Side-chain swaps in a minibinder directed at FlbT

The target was the probable flagellum biosynthesis repressor protein FlbT from Alphaproteobacteria: MSKSMQLTLRPGERIFINGAVLRVDRKVTLELLNDATFLLEGHVMQVEDTTTPLRQLYFVLQAILIDPRNAEGARHLFHRQWAALSQSFKNAEILAGLDNIAQQVIAGRTFEALRTLRGLFPLEDSILNGNATKAA

The starting design was a 93-residue minibinder: SSDIARALFRFRGGKSFEEAILEIQIRRLERMLRRAKREGNEEDAKYLETMIKILRKNPSFAPAVNIFFVLLANGGNTLKEAFERFMDYVEKN

This is the structural model for those sequences.
């Protein structure tokens, strides 16, 4: 009971879950009674928001997550981007995170890889902007 | 599948994720190019124009442009140095 996951959706908000995209017409709280692959609308990255290297990697991982059986192009793109990033970042936490993400993707745990990558965004922003705080 | 992507993303109709990344990388380089020109930095403008030309002829190098961006962000690298590292990758691949 206490281990079930609850998801709260706002009116009109969408969720991808196990191959379906749902939209709710009112505030809804869903309880996941078993493991499921999902992506809340607030965690969907649109192409116009891929303005940083790690966000571009996130965008590619989404493609793998939503249709893993037809993800050959996205997996190829992921590996090429991952390799480029791994040879250019110097920050040890970013590099360790990239290694973890690759292992998670290889293991078929793409949902976990997205969570790991989202956790790196504040650090990426700090590096790209020269501080941890967004100026605007 | 395209049905799931159509329901989640604001792009569709045959555009691949590779094409989307290419467009973003070119847009970012073009923004930098416009700044370099406004500042009268002709050398930086030349490097940026070269990168854009390479990407338009060889779209598969779009992900590797992140080498350039990360090196610039790390500090201690000039635009020329970041460009040279990108070119080294292009020449080896």
């Amino acid at each position: 009971m206490s281990k079930s996951m609850q998801l709260t959706l706002r009116p009109g908000e969408r969720i991808f879950i196990n191959g379906a995209v749902l939209r709710v017409d009112r505030k809804v709280t869903l309880e996941l009674l078993n493991d499921a692959t999902f992506l809340l609308e607030g965690h969907v990255m649109q192409v116009e928001d891929t303005t940083t290297p790690l966000r571009q990697l996130y965008f590619v991982l989404q493609a793998i997550l939503i249709d893993p059986r037809n993800a050959e192009g996205a997996r190829h793109l992921f590996h090429r981007q991952w390799a480029a990033l791994s040879q250019s970042f110097k920050n040890a936490e970013i590099l360790a995170g990239l290694d973890n993400i690759a292992q998670q993707v290889i293991a078929g745990r793409t949902f976990e890889a997205l969570r790991t990558l989202r956790g790196l965004f504040p650090l990426e922003d700090s590096i790209l902007n020269g501080n941890a705080t967004k100026a605007a | 599948s395209s049905d799931i992507a159509r329901a989640l993303f604001r792009f569709r109709g045959g555009k691949s994720f590779e094409e989307a990344i290419l467009e973003i990388q070119i847009r970012r380089l073009e923004r930098m190019l416009r700044r370099a020109k406004r500042e009268g930095n002709e050398e930086d403008a030349k490097y940026l124009e070269t990168m854009i030309k390479i990407l338009r002829k060889n779209p598969s190098f779009a992900p590797a442009v992140n080498i350039f961006f990360v090196l610039l962000a790390n500090g201690g690298n000039t635009l020329k140095e970041a460009f040279e590292r990108f070119m080294d990758y292009v020449e080896k691949n």

The site ran from the target's strand residues Arg14, Phe16 and Val21, across a loop at Val44 to Gln46, to a helical surface including Pro53, Gln56, Phe59, Leu77 and Ser88. The binder faced it with its first, second and fourth helices and the loop after the first. All structures and binding outcomes described here were computed, not measured. Each trial made swaps in the reference, meaning the best binder so far, and was compared with it.

Trial 1 changed arginine 10 to glutamine and valine 70 to isoleucine. Arg10, in the loop, had bonded to target Gln46 and Glu48, while Val70, in helix 4, lay against target Pro53, Ser88 and Phe89. Binding was expected to be on par with the reference. Gln10 lost its bonds and Ile70 kept valine's partners, suggesting that the salt bridge was dispensable and the patch accepted a slightly larger hydrocarbon.

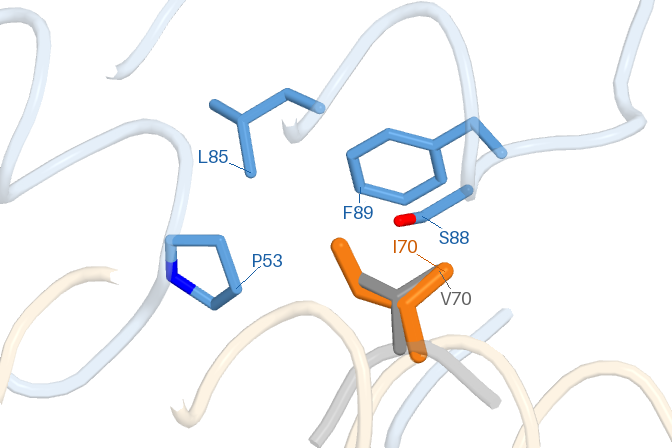
Valine 70 to isoleucine beside target Pro53, Ser88 and Phe89, with the old side chain gray, the new one orange and target residues blue. Each close-up shows one of several predicted models, with close polar atoms joined by dashes; the description keeps to bonds found in a majority of the models.

Trial 2 changed glutamate 18 to tyrosine, alanine 20 to tyrosine and isoleucine 24 to threonine, all in helix 2. Glu18 had touched target Leu77, and the other two target Val47. The predicted complex appeared as stable as the reference. Both tyrosines inherited the old contacts while Thr24 lost its own, so this face seemed fairly permissive.

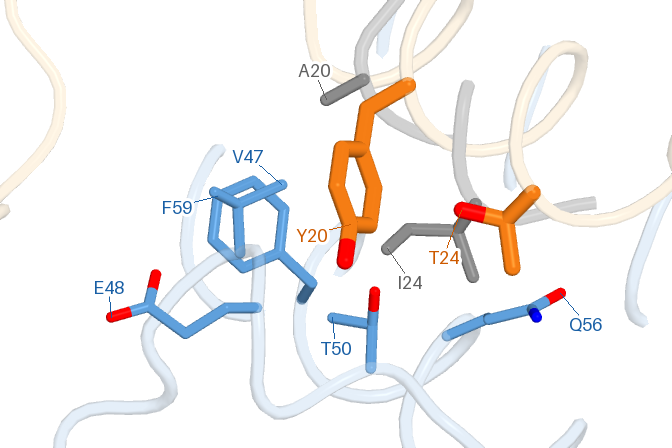
Isoleucine 24 to threonine and alanine 20 to tyrosine near target Val47 and Phe59.

Trial 3 changed phenylalanine 9 to valine and asparagine 66 to tryptophan. Phe9, in the loop, had rested against target Val44, Phe59 and Gln62; Asn66, in helix 4, touched target Pro53 and hydrogen-bonded to Gln56. The pair was very harmful to predicted binding. Val9 lost hold of the target, probably being too short, and Trp66 met target Gln81 instead. Either could have been responsible.

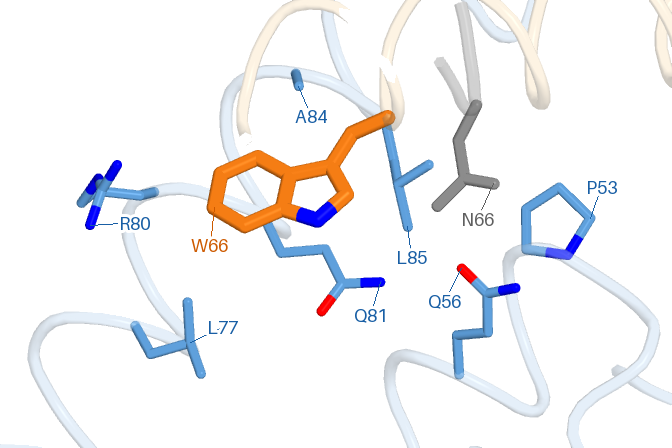
Asparagine 66 to tryptophan among target Pro53, Gln56 and Gln81.

Trial 4 changed phenylalanine 9 to tyrosine and valine 70 to glutamine, at the target patches around Phe59 and Phe89 respectively. Predicted binding weakened sharply. The binder could not be placed reliably, so no contacts could be read, but both swaps brought polar groups to largely hydrophobic surfaces.

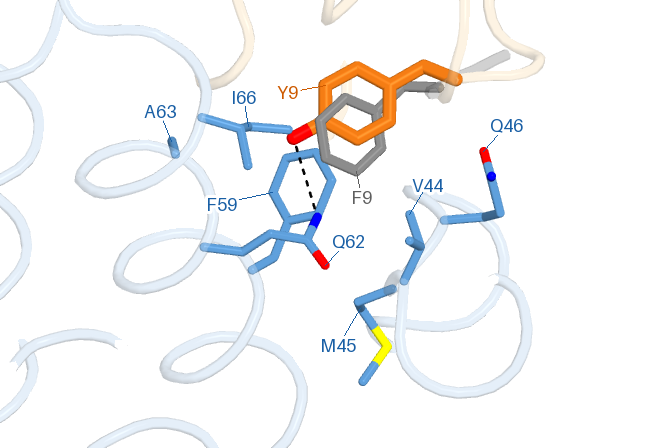
Phenylalanine 9 to tyrosine near target Val44, Phe59 and Gln62.

Trial 5 changed isoleucine 24 to glycine, phenylalanine 61 to glutamate and arginine 85 to tyrosine. Ile24 had contacted target Val47; Phe61, in a loop, and Arg85, in helix 5, only grazed target Arg80 and Gln87. The modelled interface was likely much worse than the reference's. Glu61 gained a salt bridge to target Arg80, Gly24 made only faint contact and Tyr85 none that lasted. Glycine in a helix, or the lost aromatic ring, may have unsettled the binder's fold.

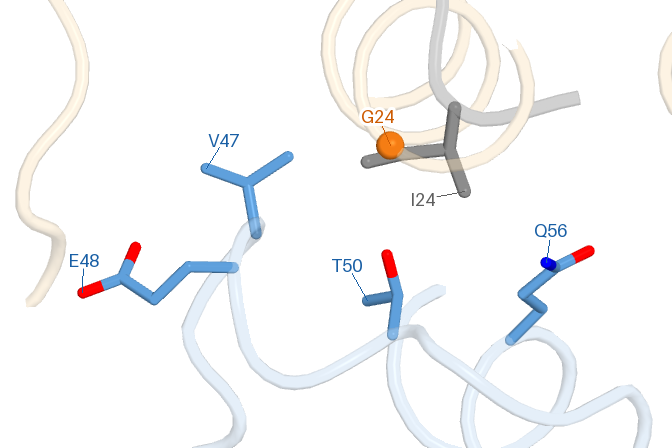
Isoleucine 24 to glycine near target Val47 and Thr50.

Trial 6 changed isoleucine 4 to valine and isoleucine 24 to valine. Ile4, in helix 1, had touched target Phe16, Gly19 and Ile66, and Ile24 target Val47. This variant was expected to bind more strongly and became the reference. Val4 retained target Phe16 and Ile66, Val24 brushed the surface, and binder Ile21 reached target Phe59. The smaller side chains may have let the helices settle closer.

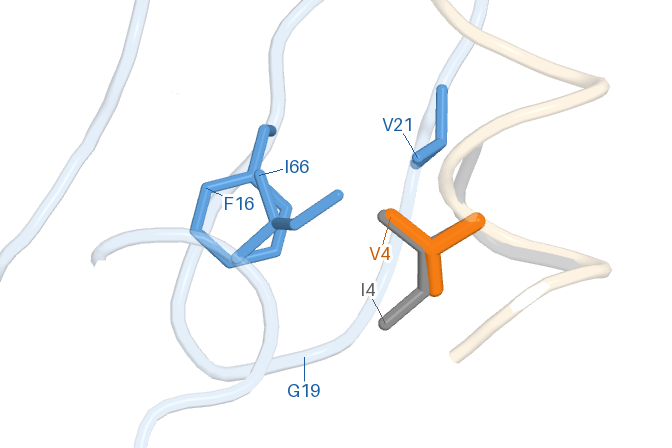
Isoleucine 4 to valine beside target Phe16, Gly19 and Ile66.

Trial 7 changed proline 63 to lysine, isoleucine 67 to leucine and leucine 72 to valine, all in helix 4. Pro63 had met target Leu77, Arg80 and Gln81, and Ile67 target Ala84, Gln87 and Ser88; Leu72 had no regular partner. The computed complex appeared far less stable, and no trustworthy arrangement emerged. Lysine near target Arg80 could have been repelled, although the swaps were not separated.

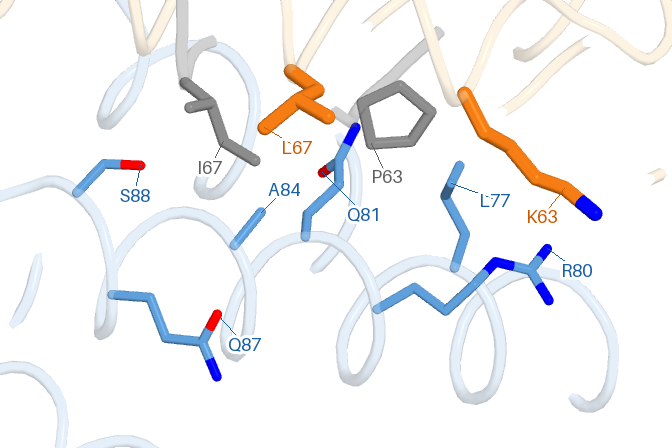
Proline 63 to lysine and isoleucine 67 to leucine along target Arg80, Gln81 and Ala84.

Trial 8 changed methionine 32 to glutamate, valine 70 to glutamate and alanine 73 to leucine. Met32 had been clear of the target, Val70 sat on its Pro53 patch, and Ala73 touched target Leu128 and bonded to Asn131. The swaps did great harm to predicted binding. Glu70 lost target Pro53, Leu73 kept only Leu128, and binder Asn74 lost its bond to target Ser88. Taken with the isoleucine and glutamine results, this suggested that position 70 needed to be nonpolar.

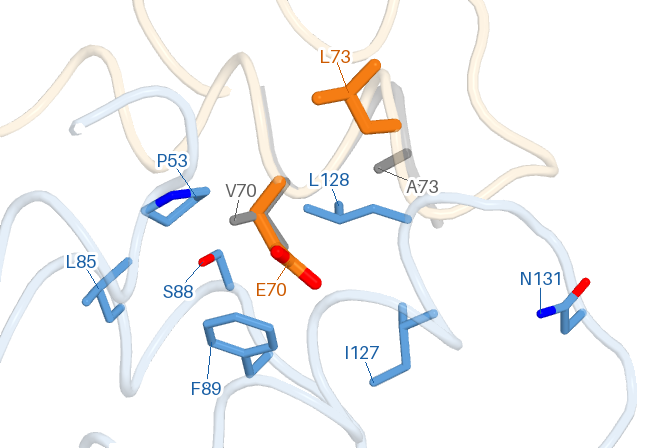
Valine 70 to glutamate and alanine 73 to leucine near target Pro53, Phe89 and Leu128.

Trial 9 changed glutamate 18 to aspartate and arginine 31 to glutamine in helix 2. Only Glu18 had a target partner, Leu77. Predicted binding held steady. Asp18 still reached that leucine and Gln31 stayed away from the target, so neither original side chain seemed essential.

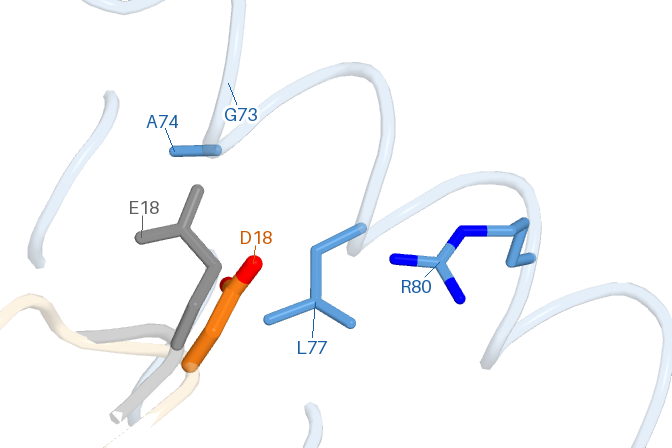
Glutamate 18 to aspartate beside target Leu77.

Trial 10 changed isoleucine 21 to tryptophan and arginine 31 to methionine. Ile21 had lain against target Gln56 and Phe59, whereas Arg31 was off the interface. The predicted interface was likely far poorer. Trp21 left target Phe59 for Leu77 and Gln81 while keeping Gln56. Since Met31 made no lasting contact and glutamine had been tolerated there, the bulky ring was the likelier cause.

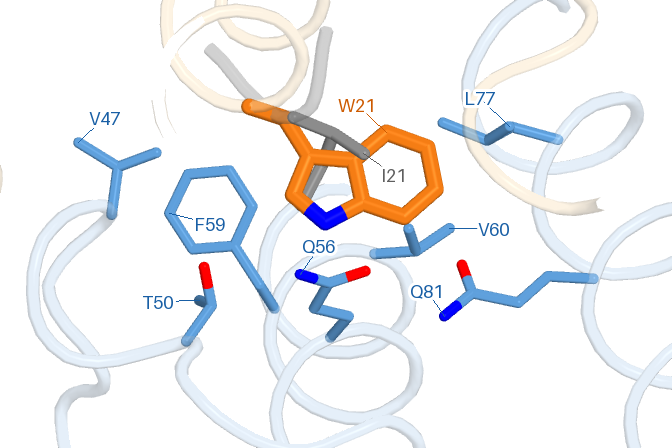
Isoleucine 21 to tryptophan among target Gln56, Phe59, Leu77 and Gln81.

Trial 11 changed valine 4 to tyrosine, alanine 5 to isoleucine and alanine 64 to valine. Val4 had touched target Phe16 and Ile66, while the alanines skimmed target Ile66 and Ala84 respectively. Binding was expected to be weaker. Tyr4 added target Gly19 and Val21, and the other two firmed up their contacts. These gains did not explain the decline, though the extra bulk may have held the binder off.

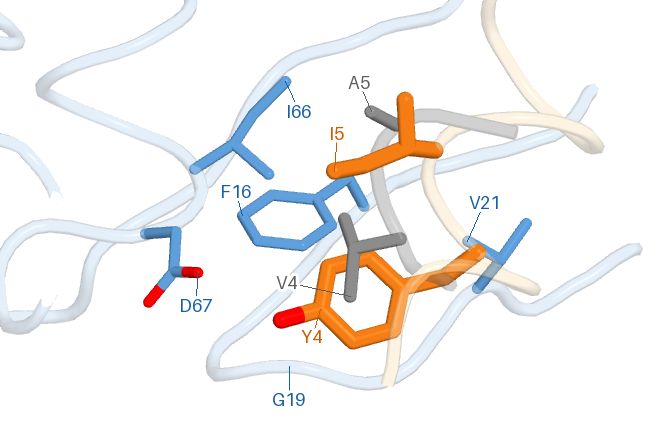
Valine 4 to tyrosine and alanine 5 to isoleucine near target Phe16, Val21 and Ile66.

Trial 12 changed glutamate 18 to asparagine and arginine 28 to glutamine. Glu18 had touched target Leu77, and Arg28, in helix 2, hydrogen-bonded to the backbone of target Thr51. The modelled complex appeared as stable as the reference. Both interactions survived, implying that position 28 could supply its hydrogen bond without a charge.

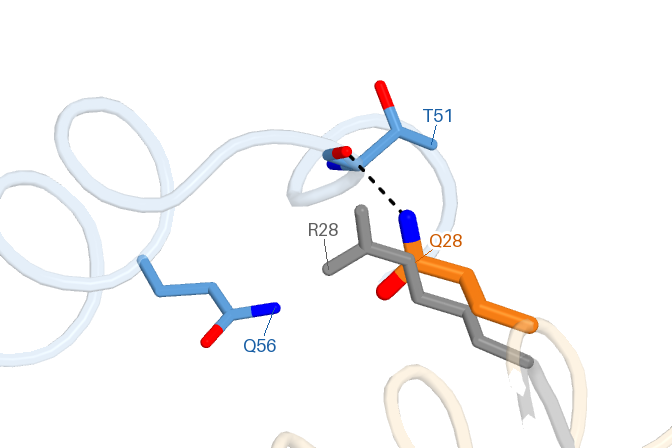
Arginine 28 to glutamine near target Thr51 and Gln56.

Trial 13 changed aspartate 3 to lysine and serine 60 to tyrosine. Asp3, in helix 1, had no settled partner; Ser60, in a loop, bonded through its backbone to target Arg80. The pair benefited predicted binding and was carried forward. Tyr60 lay against that arginine, a pairing that suits an aromatic ring, and binder Asn74 gained contact with target Lys90. Lys3 stayed off the target, but an indirect contribution remained possible.

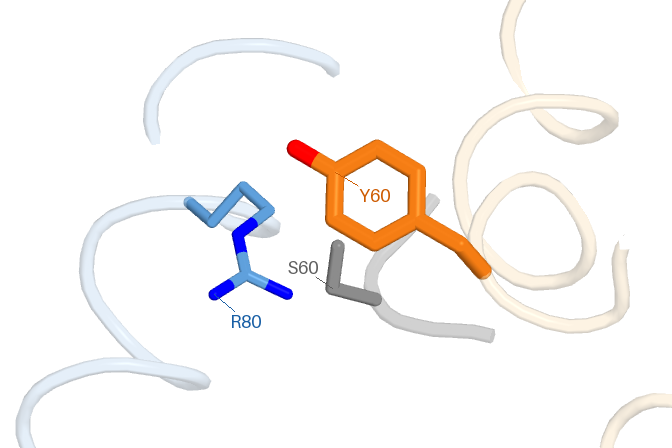
Serine 60 to tyrosine beside target Arg80.

Trial 14 changed alanine 20 to leucine, isoleucine 21 to leucine and asparagine 74 to glutamine. Ala20 had touched target Val47 and Ile21 target Gln56; Asn74, in helix 4, bonded to the backbone of target Ser88 and touched Lys90. Predicted binding improved, giving a new reference. Leu20 kept its partner, Leu21 spanned target Val47, Thr50, Gln56 and Phe59, and Gln74 bonded to the backbone of both Ser88 and Lys90 on the target. Fuller packing and the longer amide's reach could both have helped.

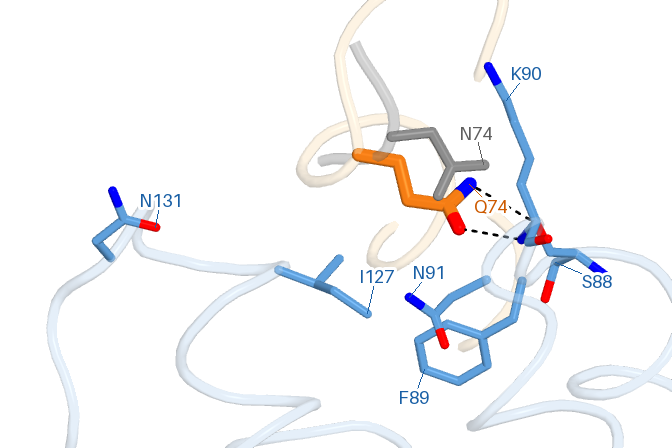
Asparagine 74 to glutamine beside target Ser88, Phe89 and Lys90.

Trial 15 changed leucine 8 to serine and glutamate 18 to leucine. Leu8, in helix 1, had covered target Phe16, Val21 and Val44 and bonded through its backbone to Gln46; Glu18 only skirted target Gly73 and Leu77. The computed interface was likely much worse. Leu18 met target Leu77, but Ser8 lost all of leucine's partners and binder Ala7 let go of target Arg14 and Val21. Helix 1 had apparently lost a hydrophobic anchor.

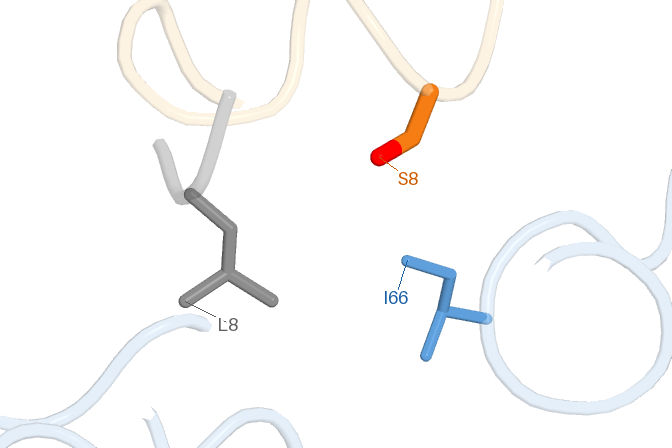
Leucine 8 to serine near target Ile66, with the old binder laid onto the new pose.

Trial 16 changed phenylalanine 9 to tyrosine, glutamate 18 to arginine and leucine 71 to alanine. Phe9 had nestled among target Val44, Phe59, Gln62 and Ile66, while Glu18 and Leu71 lightly touched the target near Leu77 and Ser88. Far weaker binding was expected. Tyr9 merely grazed target Ala63, Arg18 remained peripheral and Ala71 lost contact. As in trial 4, the hydroxyl may have suited the pocket poorly, though it was never tested alone.

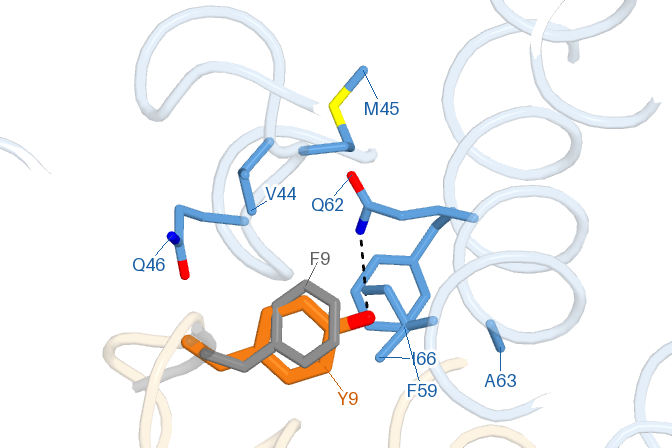
Phenylalanine 9 to tyrosine among target Val44, Phe59, Ala63 and Ile66.

Trial 17 changed leucine 8 to isoleucine and phenylalanine 9 to proline, the neighbours that shared target Val44. The predicted complex appeared less stable. Pro9 kept most of phenylalanine's partners, but Ile8 held only target Val21, and the binder's backbone bonds to target Arg14 and Gln46 disappeared. Shape, as well as hydrophobicity, seemed to matter here.

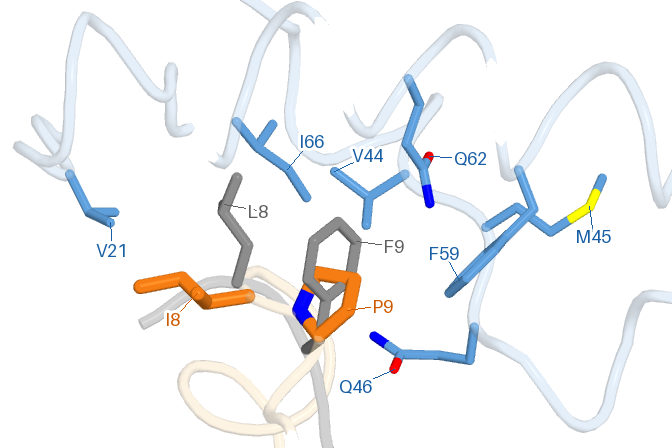
Phenylalanine 9 to proline and leucine 8 to isoleucine near target Val21, Val44 and Phe59.

Trial 18 changed arginine 10 to threonine and glutamine 74 to methionine. Arg10 had engaged target Gln46 and Glu48, and Gln74 the target backbone at Ser88 and Lys90. The pair was very harmful to predicted binding. Thr10 still bonded to target Gln46 but lost the salt bridge, while Met74 touched target Phe89 and Lys90 without hydrogen bonding. Because the salt bridge had seemed dispensable in trial 1, the missing amide was the stronger suspect.

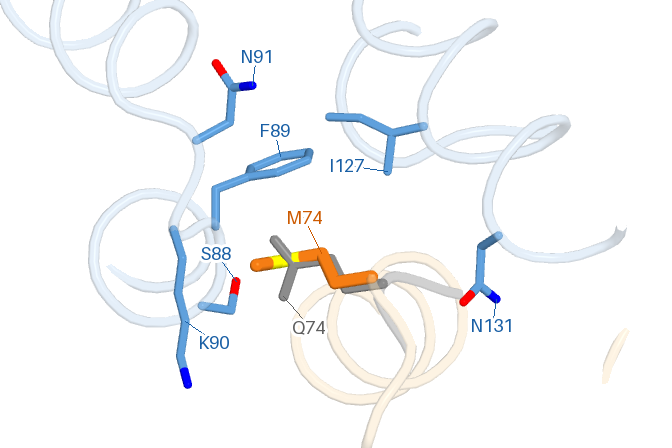
Glutamine 74 to methionine beside target Ser88, Phe89 and Lys90.

Trial 19 changed valine 4 to threonine and phenylalanine 17 to valine. Val4 had touched target Phe16 and Ile66, and Phe17, in helix 2, target Phe59, Ala63 and Ala74. Predicted binding held steady, and the reference stood. Thr4, shaped like valine, kept both partners, and Val17 met target Phe59 and Val60, suggesting that a ring was unnecessary there.

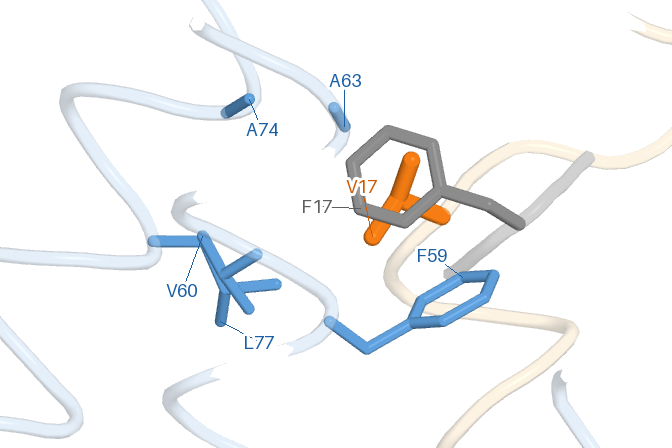
Phenylalanine 17 to valine near target Phe59, Val60 and Ala63.

The best design was therefore that of trial 14, with Lys3, Val4, Leu20, Leu21, Val24, Tyr60 and Gln74. It was predicted to bind far better than the starting design, through a confidently modelled interface.

Its sequence was: SSKVARALFRFRGGKSFEELLLEVQIRRLERMLRRAKREGNEEDAKYLETMIKILRKNPYFAPAVNIFFVLLAQGGNTLKEAFERFMDYVEKN

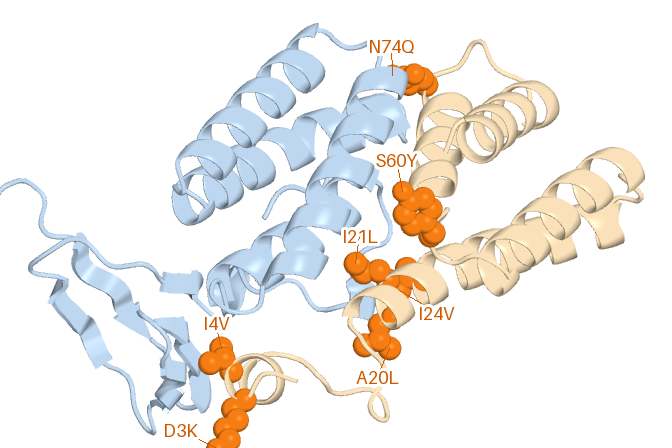
The whole final complex, with the target pale blue, the binder pale orange and side chains that differ from the start as orange spheres.

Because swaps always came in groups, the preferences at single positions remained inferences. The predictions favored leucine at binder position 8 and phenylalanine at 9, covering the hydrophobic target surface around Val21, Val44 and Phe59, with a compact side chain at 4. In helix 2 they favored leucines at 20 and 21 and valine at 24, facing target Val47, and retained a hydrogen-bond donor at 28 for target Thr51. Further along, they favored tyrosine at 60 against target Arg80, valine or isoleucine at 70 against target Pro53 and Phe89, and glutamine at 74 to bond with the target backbone. Binder Pro63, Asn66 and Ile67 were best left in place, while positions 10, 17, 18 and 31 accepted some variation. The predictions counted against polar groups at 8, 9 and 70, tryptophan at 21 or 66, glycine at 24, added bulk around 4 and 5, and any side chain at 74 unable to hydrogen-bond.